# Fitting a minibinder to a four-helix bundle

An arginine, flanked along its helix by a lysine and another arginine, marks the binding site on the target, a four-helix bundle protein from Blastocatellia. Beyond this positive patch, a surface of leucine, isoleucine and alanines leads into a loop.

Target sequence: MDKFELEKRTKRFALRIIAFAASLPQSKACAVIEYQLVKAGTSVGANYREANRGESRADFSHKIAIVEKECSESQYWLELCEEAELGNRDQRRWLLQESGELLAIFTSVGRSTKANRVRA

Starting minibinder, 89 residues: GLSPPELRARYAEIDKVWKKVEVKKNKALANFEEALDEDEAGDKDPDNTEEEEREREAKVMRKLARLLGFGQAAKFLEGQMNAIEAALQ

Computed backbone of the complex, before any changes:
């Protein structure tokens, strides 16, 4: 998967997060979940795009660590929604699976970047 | 100022508008989800052109803008209803 395909995929993830967040009940507790989930979920693609604009391998590695953090945080809020049965079930489960796949991709990218820095 | 019966009547009027906005918001959400599905499906089509891709992306952004607009309107009306509830305390 090239970087442009992954940028598109992370943008779609962000848009699907926004759609799912719009389906959450209107309560104070759900408002907190909505804010945190949208913030984390939209930050995945934003930080990945910035990583691709980095001038060094160290800049890239640092930004990828931030992307991993945002994926993991998105996954956490989605897990809370799953356990509390909040929002649209099909969208929630798709996002849970997608957040896990993105986390695995970025974990692999991060390990590869670190290995190349150490051995190069 | 408004009496309690007048405040309750105003609340009821705003609530009717809020319910209509919520229906439109839910429809806008469904339309946005459909546009996202179409964009993803089109991206998998090996015959997909760059022009078709741009058109699908533009449609997604238009549906998002509409969803956000109705969301904003609903939030504004909720604020007005909350203010009336506080005045009735």
């Amino acid at each position: 998967m090239d970087k442009f395909e992954l940028e598109k995929r992370t943008k779609r993830f962000a848009l699907r997060i926004i759609a799912f967040a719009a389906s959450l009940p209107q309560s104070k507790a759900c408002a907190v979940i909505e804010y945190q989930l949208v913030k984390a979920g939209t930050s995945v693609g934003a930080n990945y795009r910035e990583a691709n604009r980095g001038e060094s391998r160290a800049d890239f590695s640092h930004k990828i660590a931030i992307v991993e953090k945002e994926c993991s945080e998105s996954q956490y809020w989605l897990e809370l929604c799953e356990e509390a049965e909040l929002g649209n079930r099909d969208q929630r489960r798709w996002l849970l699976q997608e957040s896990g796949e993105l986390l695995a991709i970025f974990t692999s990218v991060g390990r590869s970047t670190k290995a190349n820095r150490v051995r190069a | 100022g408004l009496s309690p019966p007048e405040l309750r009547a105003r609340y009821a009027e705003i609530d009717k508008v809020w319910k209509k906005v919520e229906v439109k918001k839910n429809k806008a959400l469904a339309n946005f989800e459909e546009a996202l599905d179409e964009d993803e499906a089109g991206d998998k089509d090996p015959d997909n052109t760059e022009e078709e891709e741009r058109e699908r992306e533009a449609k997604v952004m238009r549906k998002l803008a509409r969803l956000l607009g109705f969301g904003q309107a609903a939030k504004f009306l909720e604020g007005q209803m909350n203010a009336i509830e506080a005045a009735l305390q």

Every structure and outcome here comes from computed predictions rather than from measurement.

## 1. E33K

Binder Glu33, on the first helix, hydrogen-bonds to target Gln91. If we swap in E33K, is the binder predicted to hold on any differently?

Not really; the predicted hold is about the same, and Glu33 stays. Lysine rests against target Gln91 in place of the hydrogen bond, which suggests that this neutral partner tolerates either charge.

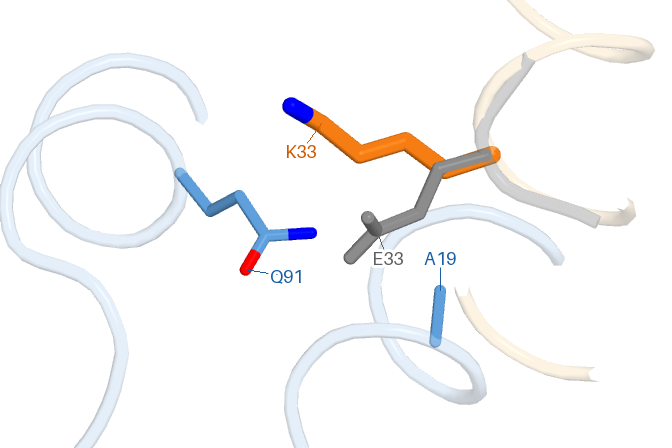
E33K near target Ala19 and Gln91, with the old side chain gray, the new one orange and target residues blue. Here and below, any dashes link polar atoms that lie close in one sampled model; the text follows the consensus of the predictions, so the two can differ.

## 2. D43W+L67W

Binder Asp43 forms salt bridges with target Lys8 and Arg12, while Leu67, on the binder's second helix, touches target Ala22. How does D43W+L67W alter the predicted interaction?

It is greatly diminished, and the mutant is dropped. No reliable complex emerges. Lost charge pairing or crowding by either tryptophan could be responsible.

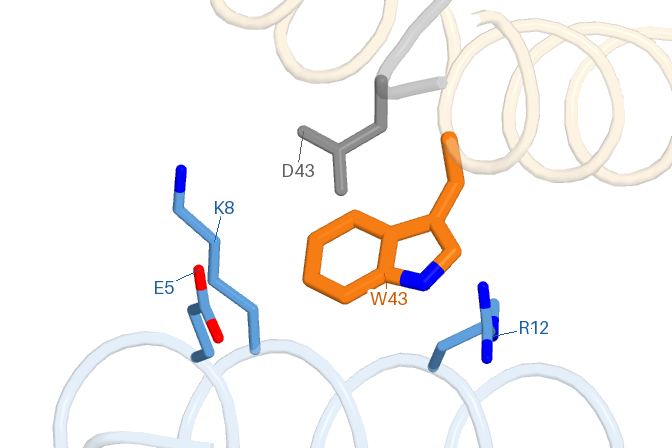
D43W beside target Glu5, Lys8 and Arg12.

## 3. L29Q

Binder Leu29, on the first helix, lies against target Ala19, Ala22 and Ser23. Does L29Q improve predicted recognition of the target?

Yes, predicted recognition improves, and this becomes the best design so far. Gln29 meets target Gln91 and the binder shifts, bringing its Phe32, Leu36 and Asp43 against target Arg16, Arg12 and Lys8, respectively. That packing may outweigh the losses, which include binder Glu33's hydrogen bond and binder Glu40's salt bridge to target Arg16.

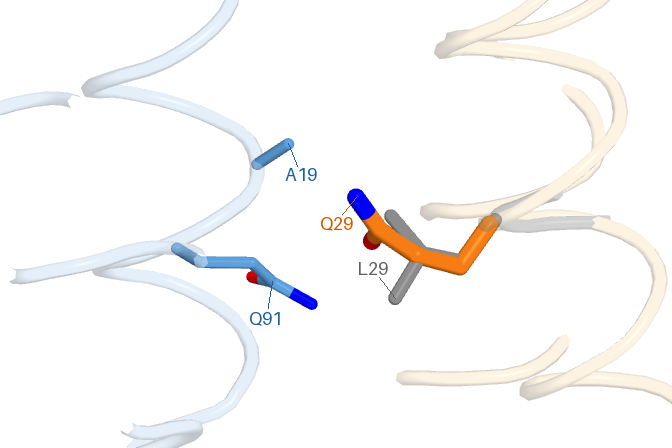
L29Q near target Ala19 and Gln91, with the earlier binder laid onto the mutant's pose.

## 4. E33Q+D43Y+E57W

Binder Asp43 pairs with target Lys8 and Arg12. Binder Glu33 grazes target Arg16 and Gln91, and binder Glu57 just reaches Lys8. Does E33Q+D43Y+E57W push predicted affinity up or down?

Far down, with no dependable pose, so none is kept. As in mutant 2, an aromatic ring replaces a carboxylate facing positive charges, a plausible cause that neither mutant isolates.

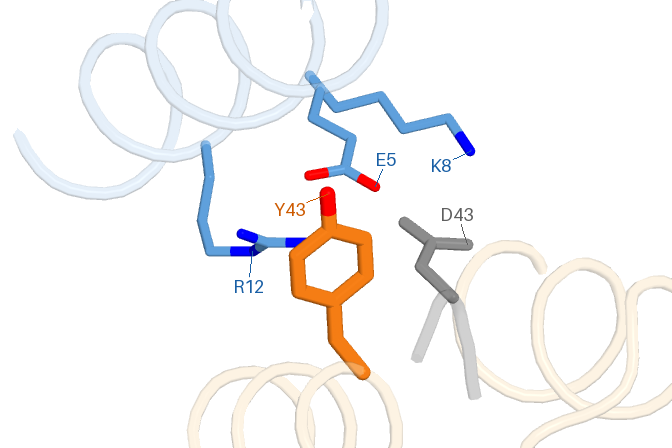
D43Y beside target Glu5, Lys8 and Arg12.

## 5. Q29L+E33W

Binder Gln29 rests on target Gln91, while binder Glu33 skims target Arg16 and Gln91. Imagine changing the best design so far only by Q29L+E33W. How would its predicted affinity compare?

It is lower, and both replacements are discarded. Leu29 touches target Ala19 and Gln91, and Trp33 spreads over target Arg16, Gln91, Trp94 and Leu95. However, binder Phe32, Asp43 and Met61 each lose packing, so the new patch may come at the expense of the existing fit.

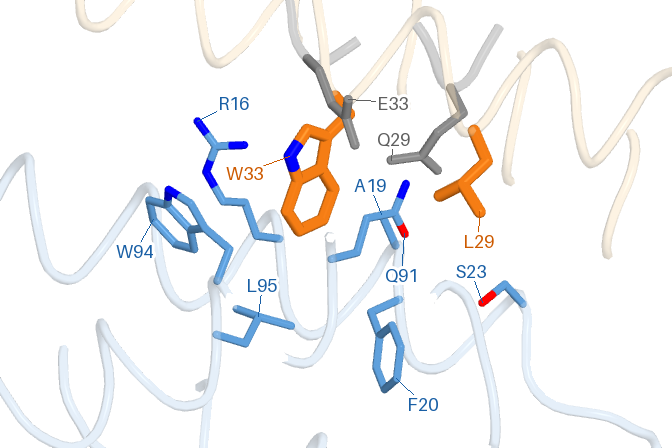
Q29L+E33W among target Arg16, Ala19, Gln91, Trp94 and Leu95.

## 6. D37Q+M61W

Binder Asp37 makes a salt bridge to target Arg16, and binder Met61 contacts target Leu15. Is it correct that D37Q+M61W outperforms the best design so far in predicted binding?

No, predicted performance is on par, and the design is unchanged. Gln37 has no lasting contact, while Trp61 still covers Leu15. The salt bridge may be dispensable, or offset by new contacts such as binder Leu67 against target Ala19.

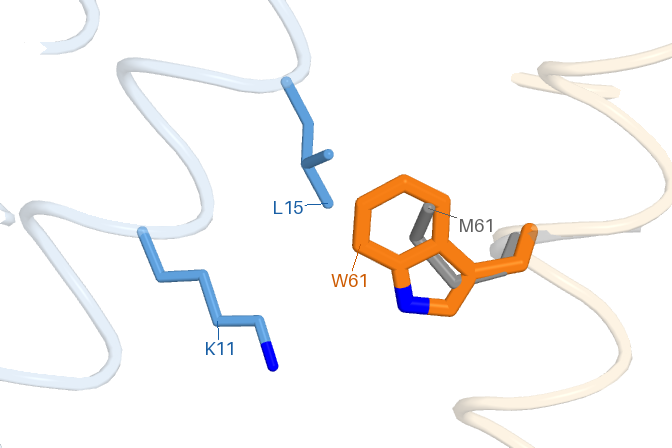
M61W beside target Lys11 and Leu15.

## 7. E53D+K75R

On the second helix, binder Glu53 pairs with target Lys8, and binder Lys75 bonds to target Glu34 and the Ala22 backbone. If we swap in E53D+K75R, does the predicted hold change?

Not appreciably, so the pair is set aside. Arg75 keeps the salt bridge, engages target Gln26 and hydrogen-bonds to the backbone of target Ala21, Ala22 and Leu24. The shorter Asp53 scarcely reaches Lys8, so a gain and a loss may cancel.

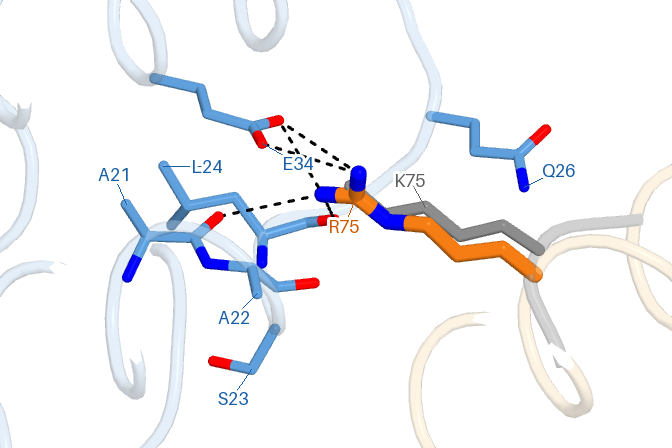
K75R among target Ala21, Ala22, Leu24, Gln26 and Glu34.

## 8. L36K+E40D

Binder Leu36 lies along target Arg12 and Arg16, and binder Glu40 also leans on Arg12. What does L36K+E40D do to the predicted interaction?

It is sharply diminished, and the mutant is rejected. The binder cannot be placed with confidence. Lysine between the target's arginines probably brings repulsion, although shortening binder Glu40 may also cost packing.

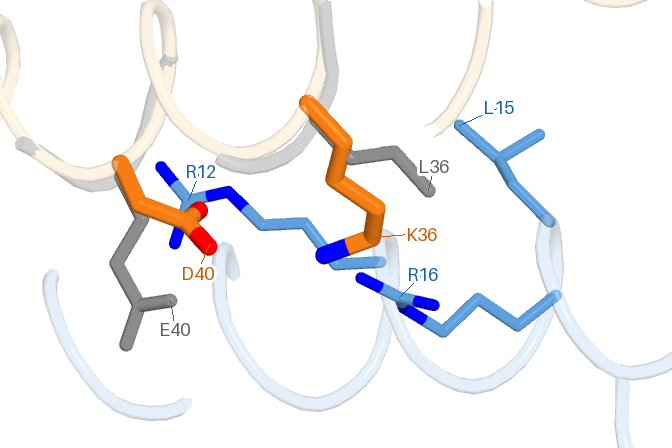
L36K+E40D laid onto the earlier design's pose, near target Arg12, Leu15 and Arg16.

## 9. L68V+K75R

Binder Leu68 touches target Ile18, while binder Lys75 bonds to target Glu34 and the Ala22 backbone. Does L68V+K75R confer better predicted recognition?

Yes, modelled recognition improves, and both replacements carry forward. Arg75 retains Glu34, lies against target Gln26 and hydrogen-bonds to the backbone of target Ala21 and Leu24, a role suited to its broad guanidinium group. Val68 nearly leaves Ile18, which binder Leu64 now contacts, and binder Leu67 settles on target Ala19 and Ala22. The smaller valine may let the helix seat better, but neither replacement is tested alone.

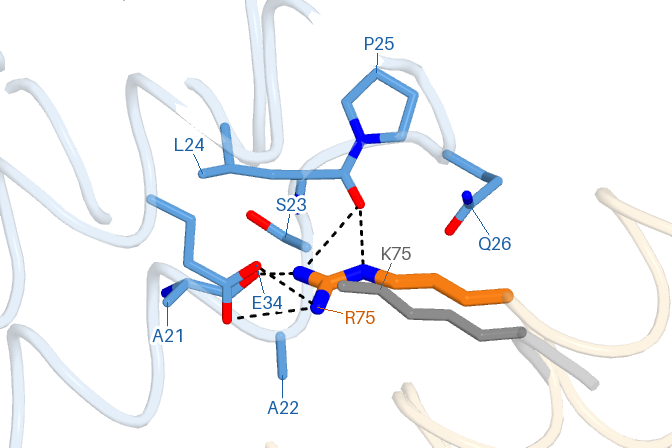
K75R with target Ala21, Leu24, Pro25, Gln26 and Glu34.

## 10. E50D

Binder Glu50, on the second helix, makes no persistent contact with the target. Does E50D move predicted affinity up or down?

Neither direction, it seems, and the replacement is not adopted here. Asp50 also finds no partner, so a shorter side chain of the same charge probably matters little.

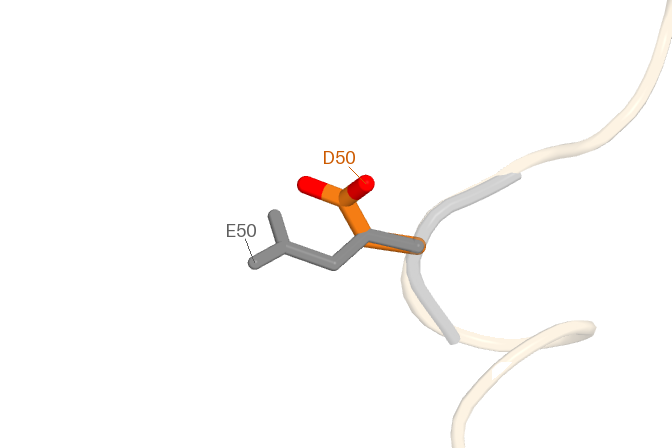
E50D, with no target residue near enough to draw.

## 11. K25F+M61L+N82Q

Binder Lys25 brushes target Ala22 and Ser23, binder Met61 sits on target Leu15, and binder Asn82 grazes target Gln26. How would a version differing only by K25F+M61L+N82Q compare in predicted affinity?

It is roughly unchanged, and the best design so far stands. Phe25 covers Ala22 and Ser23, and Gln82 hydrogen-bonds to the Gln26 backbone. Leu61 hardly reaches Leu15, however, and binder Leu67 leaves Ala22, possibly offsetting those gains.

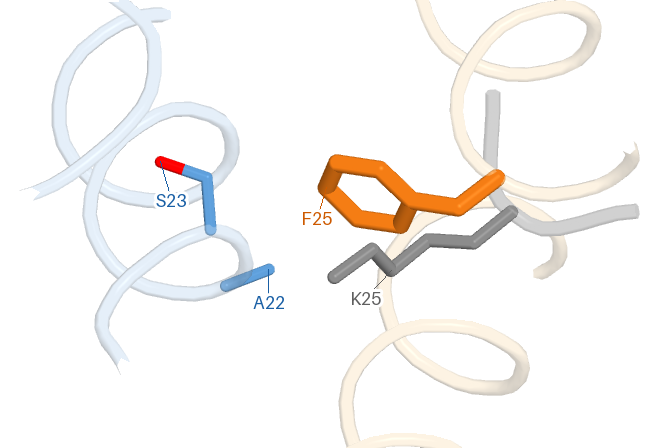
K25F beside target Ala22 and Ser23.

## 12. K25F+E50D+L67V

Binder Lys25 skims target Ala22 and Ser23, binder Glu50 has no steady partner, and binder Leu67 contacts target Ala19 and Ala22. Is it correct that K25F+E50D+L67V outperforms the best design so far in predicted binding?

Yes, it is predicted to bind better, and all three are kept. Phe25 covers Ala22 and Ser23, Val67 keeps Ala19, and Asp50 stays free. Binder Gln29 now packs against target Ala19 and bonds to its backbone, while binder Glu33 regains its hydrogen bond to target Gln91. Since E50D alone is neutral, the ring and the smaller valine may complement each other over the alanines.

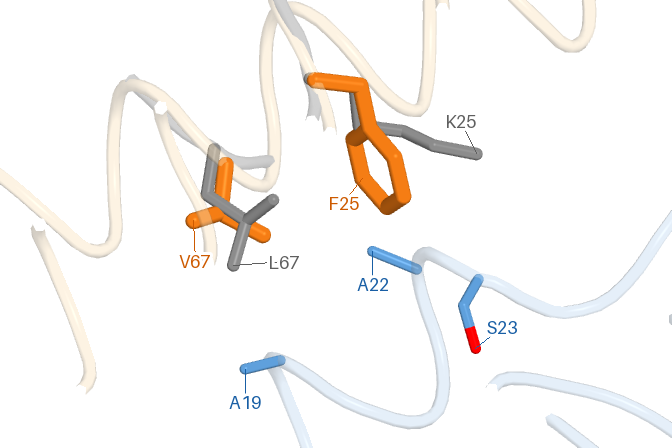
K25F+L67V around target Ala19, Ala22 and Ser23.

## 13. Q29L+L36Q+E78S

Binder Gln29 hydrogen-bonds to target Gln91 and the Ala19 backbone, binder Leu36 lines target Arg12 and Arg16, and binder Glu78 bonds to target Gln26's backbone. With Q29L+L36Q+E78S swapped in, is the predicted hold any different?

Yes, the binder is predicted to lose hold, so the mutant is dropped. Gln36 adds hydrogen bonds to both arginines, but Leu29 offers only packing and Ser78 scarcely meets Gln26. The lost bonds may outweigh the new ones, though the effects cannot be separated.

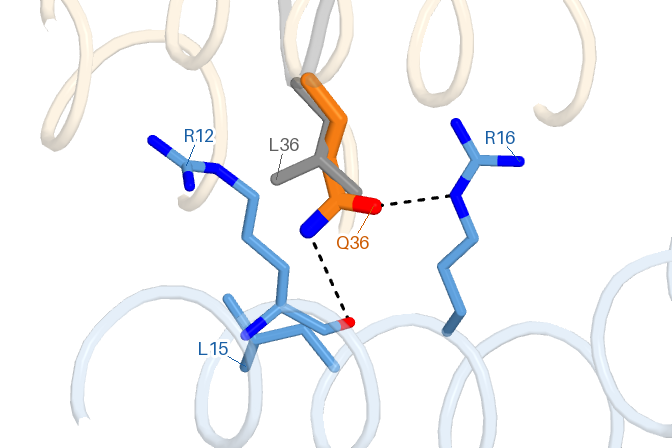
L36Q among target Arg12, Leu15 and Arg16.

## 14. L36R+L64F

Binder Leu36 rests along target Arg12 and Arg16, and binder Leu64 nestles among target Leu15, Ile18 and Ala19. How does L36R+L64F alter the modelled interaction?

It is severely diminished, and both leucines stay. No trustworthy pose is found. A positive charge beside the arginines may again cause repulsion, and phenylalanine may overfill the space that Leu64 occupies.

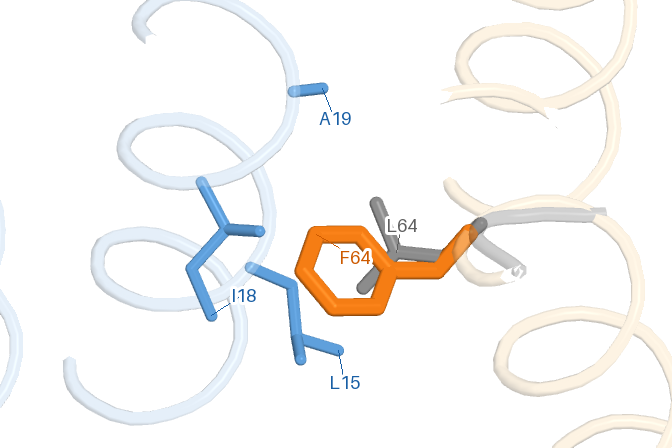
L64F laid onto the earlier design's pose, near target Leu15, Ile18 and Ala19.

## 15. D39H+E78L

Binder Asp39 forms a salt bridge with target Arg12, and binder Glu78 touches target Gln26 and bonds to its backbone. Does D39H+E78L improve predicted recognition?

No, predicted recognition worsens greatly, and neither is retained. His39 only brushes Arg12, Leu78 has no stable contact, and binder Gln29 loses its packing against target Ala19. Removing polar anchors at both ends of the site probably explains the drop.

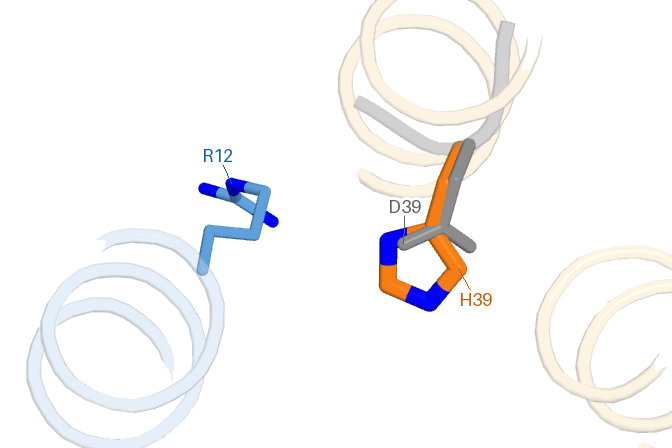
D39H beside target Arg12.

## 16. Q29W

Binder Gln29 lies against target Ala19, hydrogen-bonding to its backbone and to target Gln91. Does Q29W send predicted affinity up or down?

Steeply down, so glutamine remains. Tryptophan contacts target Ala19, Phe20 and Gln91 without those hydrogen bonds. Binder Asp37 loses its salt bridge to target Arg16, and binder Leu64 leaves target Leu15, suggesting that the bulky ring disturbs the seating of both helices.

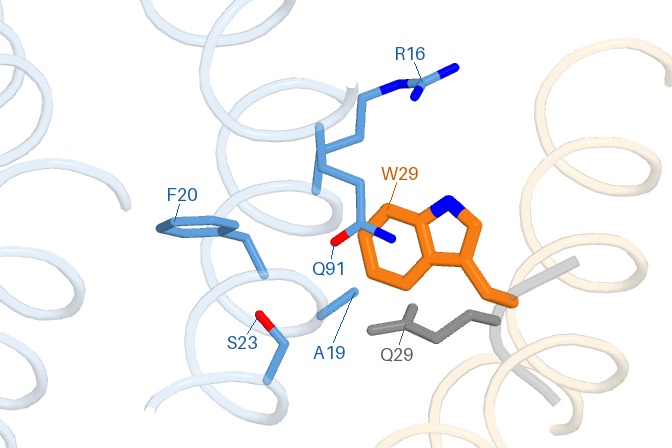
Q29W among target Arg16, Ala19, Phe20, Ser23 and Gln91.

## 17. F32Q

Binder Phe32 lies across target Leu15, Arg16 and Ala19. Imagine the best design so far with only F32Q added. How would its predicted affinity compare?

It is far lower, and phenylalanine is retained. The mutant has no convincing bound arrangement. A flexible, polar amide probably cannot replace the ring over this largely nonpolar centre of the site.

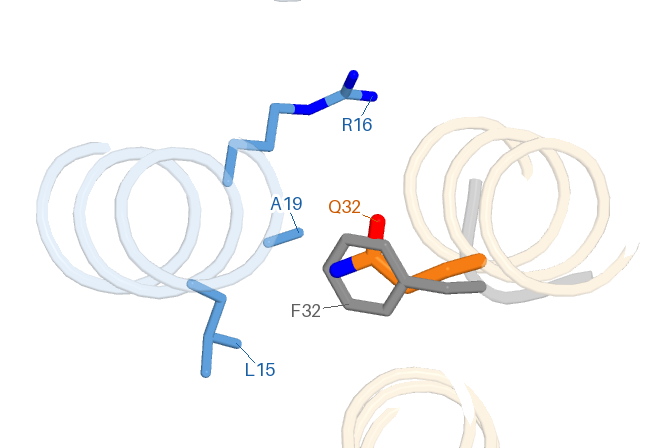
F32Q beside target Leu15, Arg16 and Ala19.

## What this target wants from a binder

The best design overall is mutant 12, which carries K25F+L29Q+E50D+L67V+L68V+K75R and is predicted to bind far better than the start.

Final sequence: GLSPPELRARYAEIDKVWKKVEVKFNKAQANFEEALDEDEAGDKDPDNTDEEEREREAKVMRKLARVVGFGQAARFLEGQMNAIEAALQ

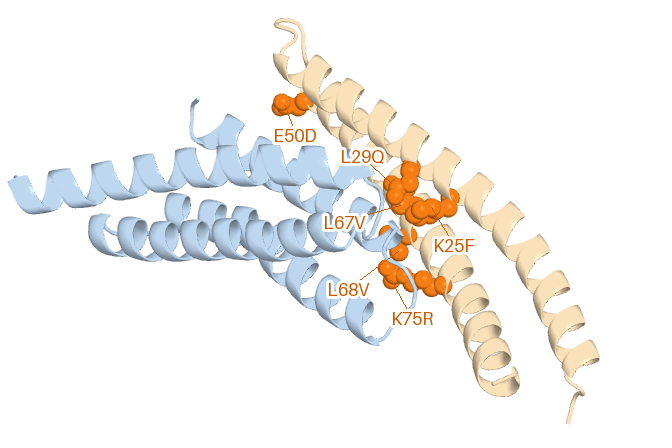
The final complex, with the target pale blue, the binder pale orange and side chains that differ from the start as orange spheres.

At the centre, the predictions favor nonpolar cover for target Leu15, Ile18 and Ala19, supplied by binder Phe32, Met61, Leu64 and Val67. Beside them, binder Gln29 links target Gln91 and the Ala19 backbone. Phe32 and Gln29 have the clearest support, because single replacements test them.

At the positive end, the predictions favor acids at binder positions 39, 43 and 53 facing target Lys8 and Arg12, with binder Leu36 along the arginines. Toward the loop, they favor binder Phe25 over target Ala22 and Ser23, and binder Arg75 and Glu78 bonding to the target's backbone, together with valines at binder positions 67 and 68. These preferences come from combined replacements and are less certain.

The predictions argue against tryptophan at binder position 29 and glutamine at 32 and, more tentatively, against positive charge at 36, aromatic rings at 43 or 64, and loss of the acids at 39 and 78. Added contacts seem to help only when the rest of the interface stays well seated.